Scientist: The target is a bacterial SCP2 domain-containing protein.

Target sequence: MSNEIRYLSLDWINALTAEVAASEHMRDVAEHHSIGVTQIVSDGPEGDVTYHLVVGDGEAAFGAGPADPEHVKMEQSWKTAVDVATGELNAQEAFINGHIRLFGDQQKLLDSQPVFGALDAVFASVRDRTVYE

Starting binder: GWKLLRGIPSMPALKFIAGIVRALREGKTEEEIVEILRRYFKDDIKTEEDYEDFLEMAEELVEKKREYMERYRNQ

Everything said here about structures and binding comes from computational predictions, not measurements.

What happens with isoleucine in place of Tyr68, in the binder's third helix?

Colleague: Predicted binding is much stronger. Tyr68 rests against the target's Phe95, while isoleucine reaches both Phe95 and Ile96, so a compact, branched side chain seems to suit this hydrophobic patch. Elsewhere, binder Arg22 gains hydrogen bonds to target Gln113 and the Leu110 backbone, and binder Arg71 gains one to the Phe95 backbone. This mutant becomes the template, the best design so far, on which further substitutions are made.

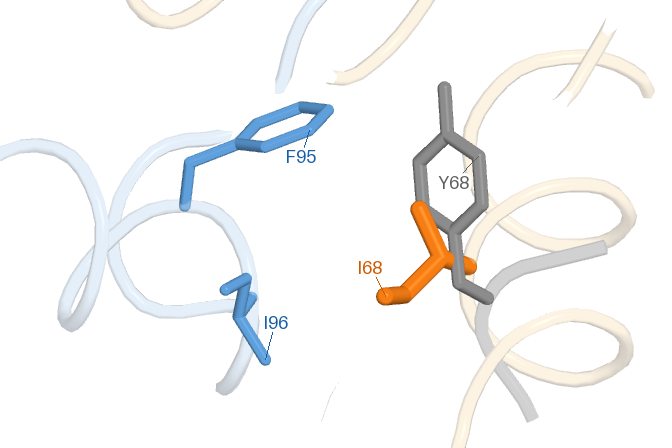
Isoleucine in place of Tyr68 beside target Phe95 and Ile96, with the old side chain gray, the new one orange and target residues blue. Each close-up shows one of several predicted models, with close polar atoms joined by dashes; the text counts only contacts that most of the models share.

Scientist: And alanine in place of Glu60, in the same helix?

Colleague: Predicted binding is about the same, so the template stays. Glu60 lies against target Ile96, which alanine only grazes. That contact appears to contribute little.

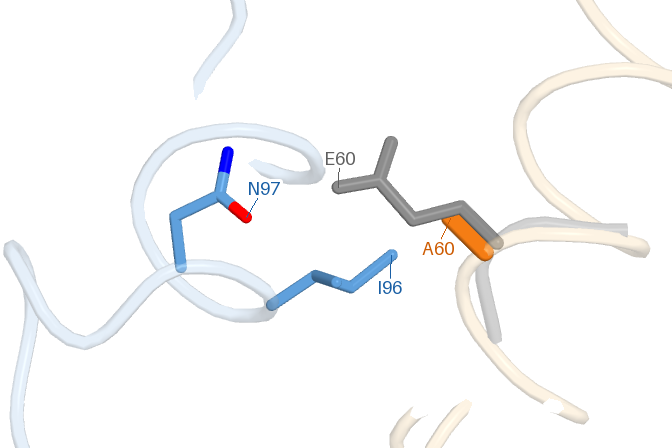
Alanine in place of Glu60, near target Ile96 and Asn97.

Scientist: What about tyrosine in place of Ala13, in the first helix?

Colleague: That is a predicted loss. Alanine just brushes target Ala91 and Gln92. Tyrosine meets the target's Met74, Val84, Ala91 and Ile100 and hydrogen bonds to Gln39 and Gln76, but binder Ser10 loses its bonds to those same glutamines. The large ring probably makes its contacts at the expense of the existing fit.

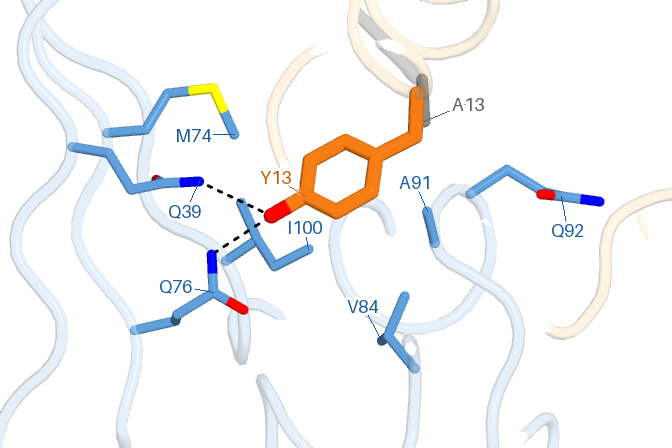
Tyrosine in place of Ala13, among target Gln39, Met74, Gln76 and Ala91.

Scientist: How does methionine in place of neighboring Pro12 fare?

Colleague: It is expected to be a far weaker binder. Proline sits against target Leu119, Asp120 and Phe123. Methionine loses Leu119, and binder Trp2 loses its contacts with target Glu93 and Ile96. Proline's rigid ring may shape the start of the helix and help position the preceding loop.

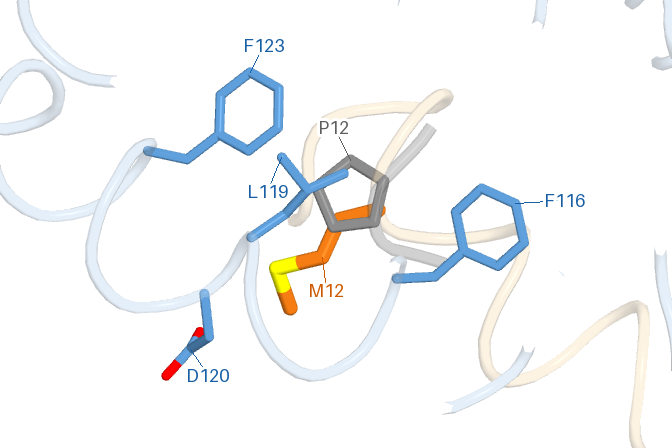
Methionine in place of Pro12, beside target Leu119, Asp120 and Phe123.

Scientist: What does valine in place of Leu61 do in the third helix?

Colleague: It brings a predicted gain, and Val61 joins Ile68 in the template. Both leucine and valine touch target Ile96, and binder Trp2 loses a backbone hydrogen bond to target Glu93. The smaller side chain may fit more easily, but the contacts do not explain the gain.

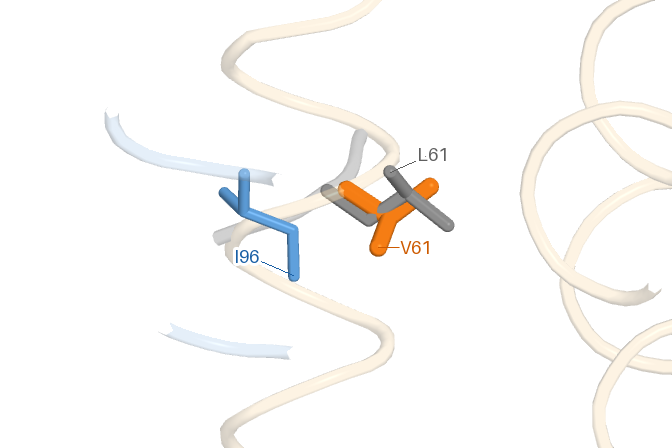
Valine in place of Leu61, next to target Ile96.

Scientist: Farther along that helix, what about leucine in place of Tyr72?

Colleague: Predicted binding hardly changes, and the template keeps tyrosine. Its ring spans target Leu102, Phe103, Gly104, Gln106 and Leu109, whereas leucine meets only Phe95 and Leu102. The new hydrophobic contact with Phe95 may offset the smaller footprint.

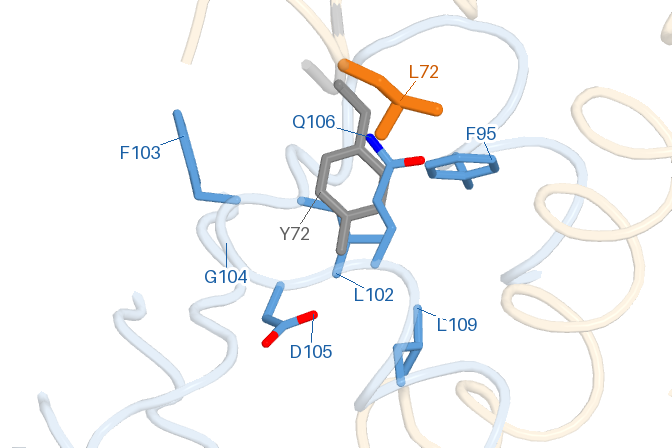
Leucine in place of Tyr72, near target Phe95, Leu102 and Gln106.

Scientist: Suppose we pair threonine in place of Gly7, in the opening loop, with glutamine in place of Ala13?

Colleague: The pair makes a poorer predicted binder. Glycine only skims the target, while Thr7 makes a backbone hydrogen bond to target Arg127, and Gln13 settles against target Ala91. However, binder Ser10 loses its bond to target Gln76. That echoes tyrosine at position 13 and hints at crowding, though either substitution could be responsible.

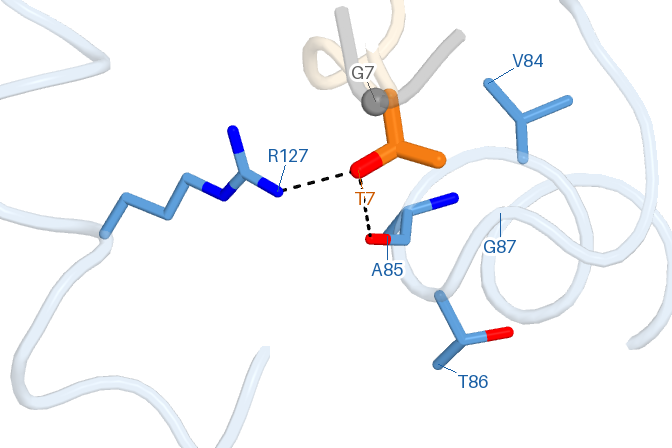
Threonine in place of Gly7, near target Val84, Gly87 and Arg127.

Scientist: And tyrosine in place of Leu14, in the first helix, with glutamine in place of Glu60?

Colleague: Predicted binding is far weaker. Leu14 nestles among target Met74, Leu102, Leu109 and Phe116. Tyrosine loses Leu102, the binder shifts, and its opening loop loses hydrogen bonds to target Asn90 and Gly87. Gln60 keeps the contact with target Ile96, so suspicion falls on the tyrosine, but this pair cannot separate the two.

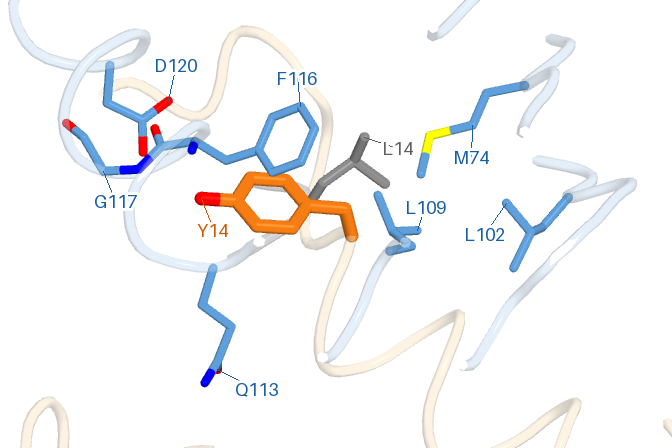
Tyrosine in place of Leu14, among target Met74, Leu102, Leu109 and Phe116.

Scientist: Near the binder's C-terminus, what about isoleucine in place of Arg71 and lysine in place of Asn74?

Colleague: Together they give a predicted loss. Arg71 hydrogen bonds to the backbone of target Phe95 and Ile96, which an isoleucine side chain cannot do. Asn74 touches target Gln106, while lysine finds no lasting partner. Removing the positive charge beside target Arg101 apparently fails to compensate, though each substitution's share is unknown.

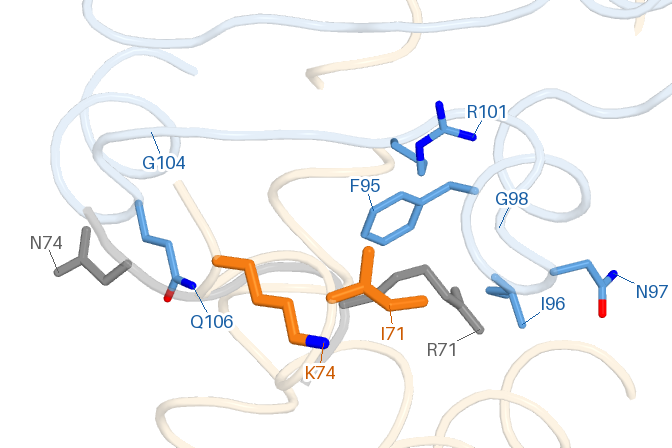
Isoleucine in place of Arg71 and lysine in place of Asn74, near target Phe95, Ile96, Arg101 and Gln106.

Scientist: How about glutamine in place of Arg6, in the loop, and lysine in place of Arg25, in the first helix?

Colleague: Predicted binding holds level, and the template keeps both arginines. Gln6 preserves the hydrogen bond to the target's Gly87 backbone. Lys25 still meets target Gln106 and Leu110 but drops the bond to Gln107, and binder Ser10 loses its bond to target Gln39. These polar replacements seem to do enough of the same work.

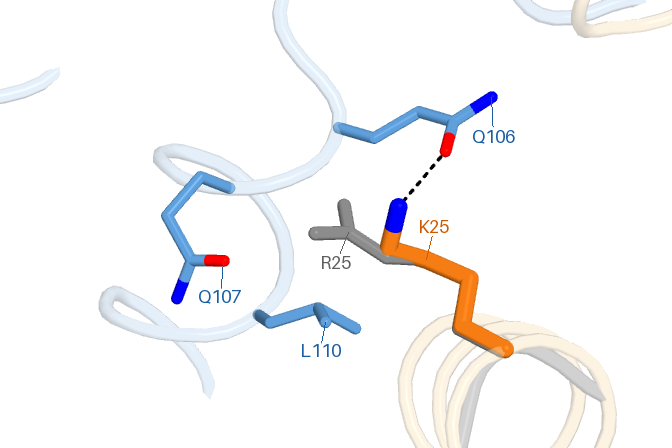
Lysine in place of Arg25, beside target Gln106, Gln107 and Leu110.

Scientist: What comes of proline in place of Ser10 with isoleucine in place of Ala18, both in the first helix?

Colleague: There is no clear predicted gain or loss, so neither is kept. Proline trades serine's hydrogen bonds to target Gln39 and Gln76 for packing against Met74, Gln76, Ala81 and Val84. Isoleucine keeps alanine's contacts with target Leu109 and Gln113 and adds Leu110 and Phe116. Extra packing may balance the lost hydrogen bonds.

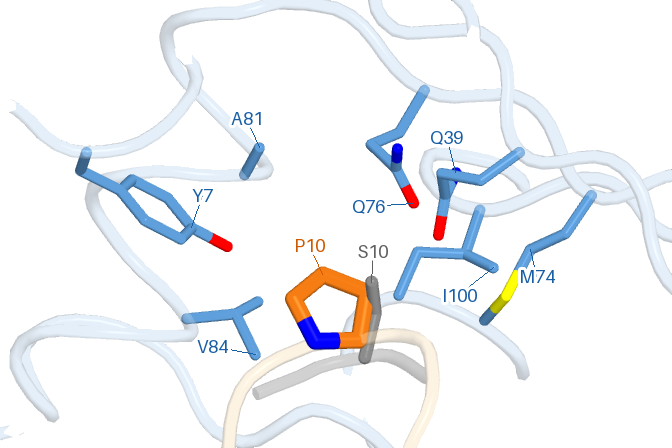
Proline in place of Ser10, near target Gln39, Met74, Gln76 and Val84.

Scientist: And serine in place of Lys15, in that helix?

Colleague: It is an equally good predicted binder, near enough, and the template stands. Both residues touch target Phe116 and make a backbone hydrogen bond to Gln113, so lysine's long, charged side chain looks dispensable.

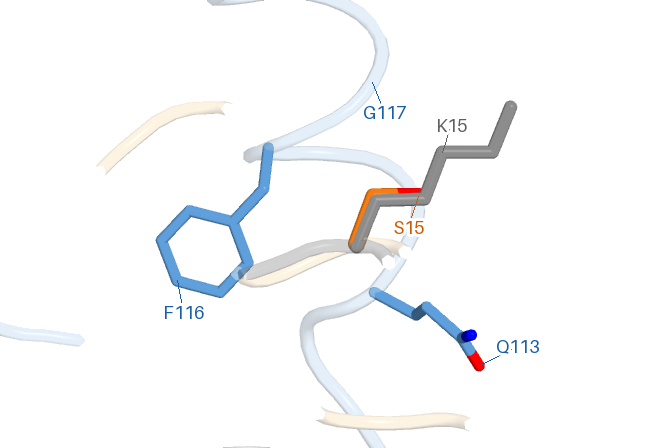
Serine in place of Lys15, beside target Gln113 and Phe116.

Scientist: What about tyrosine in place of Val21, farther along?

Colleague: Predicted binding is weaker. Valine contacts the hydrophobic target residues Phe95 and Leu110. Tyrosine gives those up for a hydrogen bond to Gln106, and binder Tyr72 loses touch with target Phe103 and Gly104. The site seems better suited to a small nonpolar side chain.

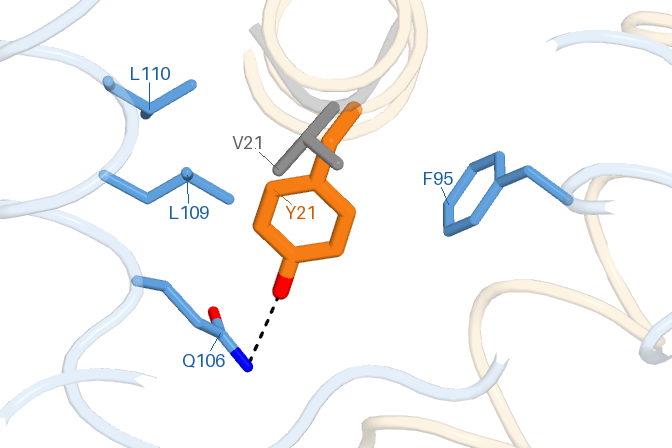
Tyrosine in place of Val21, among target Phe95, Gln106 and Leu110.

Scientist: In the second helix, what does arginine in place of Tyr40 do?

Colleague: It leaves predicted binding about where it was and is not carried forward. Packing against target Gln113 becomes a hydrogen bond to it. Binder Lys15 gains a salt bridge to target Asp120, but some packing disappears, including that of binder Leu14 against target Leu109. These changes may cancel.

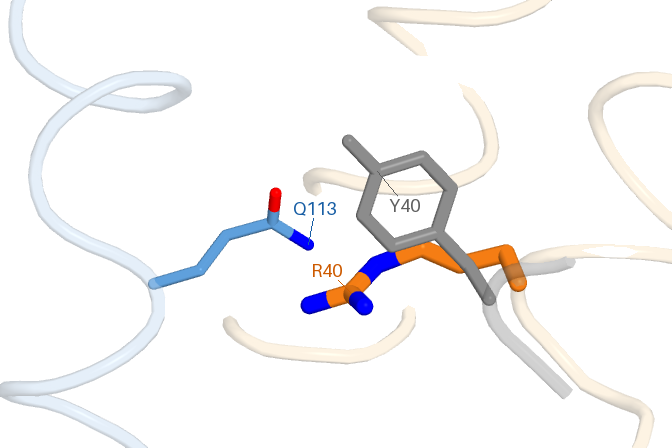
Arginine in place of Tyr40, next to target Gln113.

Scientist: What about tyrosine in place of Leu14 on its own?

Colleague: The predicted loss is large. Again contact with target Leu102 goes, the binder shifts, and the loop's hydrogen bonds to target Asn90 and Gly87 break. Tyrosine therefore does this without any change at position 60, probably because its bulky, hydroxyl-tipped ring fits the hydrophobic pocket poorly.

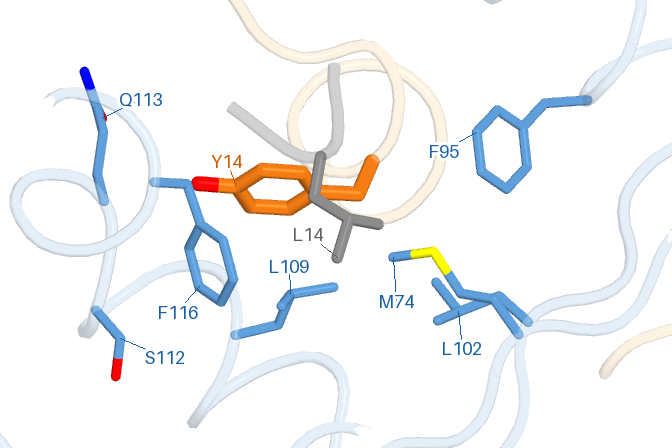
Tyrosine in place of Leu14, with target Met74, Leu102, Leu109 and Phe116.

Scientist: And glutamate in place of Tyr40 together with leucine in place of Tyr72?

Colleague: This mutant is expected to be a stronger binder, and both substitutions enter the template. Glu40 hydrogen bonds to target Gln113, where tyrosine only packed. Leu72 trades the ring's broad contact for target Phe95 and Leu102, keeping the backbone hydrogen bond to Gln106. Leucine alone is neutral, which points to Glu40 or the combination. Arginine at position 40 also bonds to Gln113 without a gain, so that bond is not a full explanation.

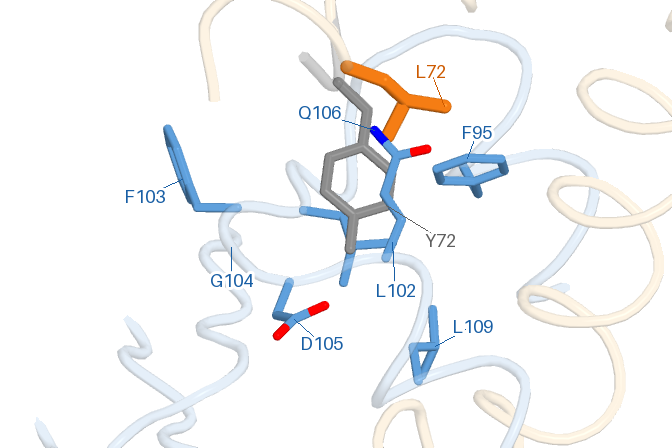
Leucine in place of Tyr72, beside target Phe95, Leu102 and Gln106.

Scientist: How does lysine in place of Leu14 fare?

Colleague: It makes a far poorer predicted binder. In this template leucine sits against target Met74, Leu109 and Phe116. With lysine, no reliable binding arrangement emerges, so its contacts cannot be described. The cost of burying a charge among hydrophobic residues is a likely cause.

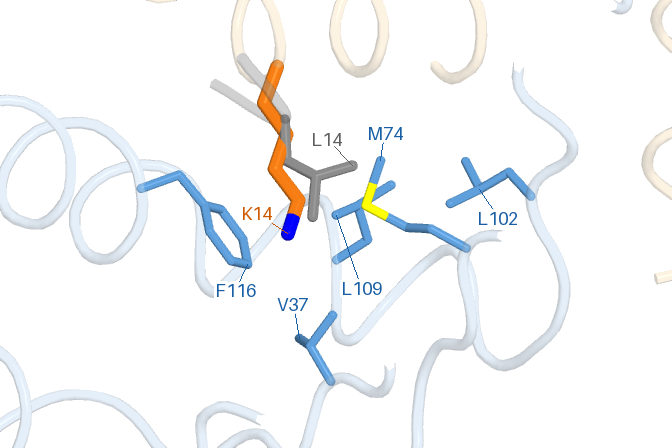
Lysine in place of Leu14, overlaid on the template's pose near target Met74, Leu109 and Phe116.

Scientist: What about tryptophan in place of Arg25 with leucine in place of Glu60?

Colleague: Predicted binding is essentially unchanged, as is the template. Trp25 keeps a hydrogen bond to target Gln106 but loses Gln107 and Leu110. Leu60 touches target Ile96, as glutamate does. Both positions appear tolerant, and the added hydrophobicity brings no evident benefit.

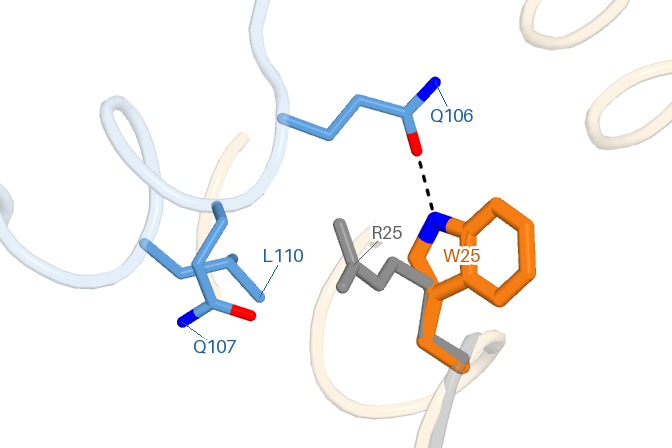
Tryptophan in place of Arg25, near target Gln106, Gln107 and Leu110.

Scientist: And proline in place of Ser10 by itself?

Colleague: Predicted binding is similar, so serine stays. Proline gives up the hydrogen bonds to target Gln39 and Gln76 and leans on Gln76 and Val84. Proline is often tolerated at the start of a helix, and its packing may stand in for those bonds.

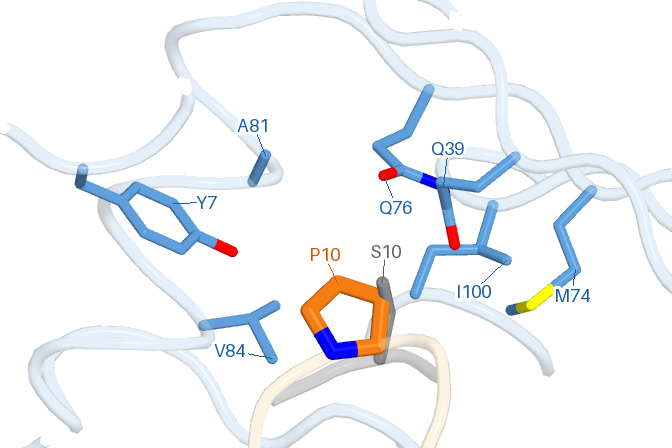
Proline in place of Ser10, beside target Gln39, Gln76 and Val84.

Scientist: Which design comes out best overall?

Colleague: The template with glutamate in place of Tyr40, valine in place of Leu61, isoleucine in place of Tyr68 and leucine in place of Tyr72. Its predicted binding is much stronger than the starting binder's, and its interface is modelled with confidence.

Its sequence: GWKLLRGIPSMPALKFIAGIVRALREGKTEEEIVEILRREFKDDIKTEEDYEDFLEMAEEVVEKKREIMERLRNQ

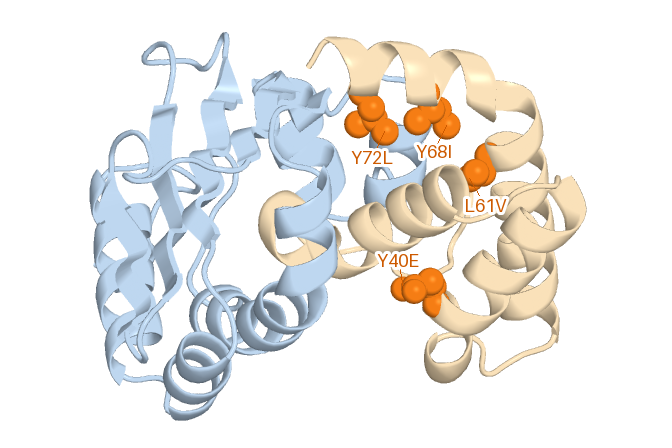
The whole final complex, with the target pale blue, the binder pale orange and side chains that differ from the start as orange spheres.

Scientist: So what does this target want from a binder?

Colleague: The predictions favor compact nonpolar side chains along the binder's first helix: Pro12 against target Leu119 and Phe123, Leu14 among Met74, Leu109 and Phe116, and Val21 against Phe95 and Leu110, with a small residue at position 13. In the third helix they favor aliphatic side chains, Val61 and especially Ile68, over the target's Phe95 and Ile96 patch.

Around that core, they favor binder Glu40 at target Gln113 when paired with Leu72, and probably Arg71 for its hydrogen bonds to the target backbone. Binder positions 6, 10, 15, 18, 25 and 60 each accept some change with little predicted effect.

They argue against tyrosine at binder positions 13, 14 and 21, lysine at 14 and methionine at 12. An extra contact or hydrogen bond is no promise of stronger predicted binding, particularly when it disturbs the existing fit.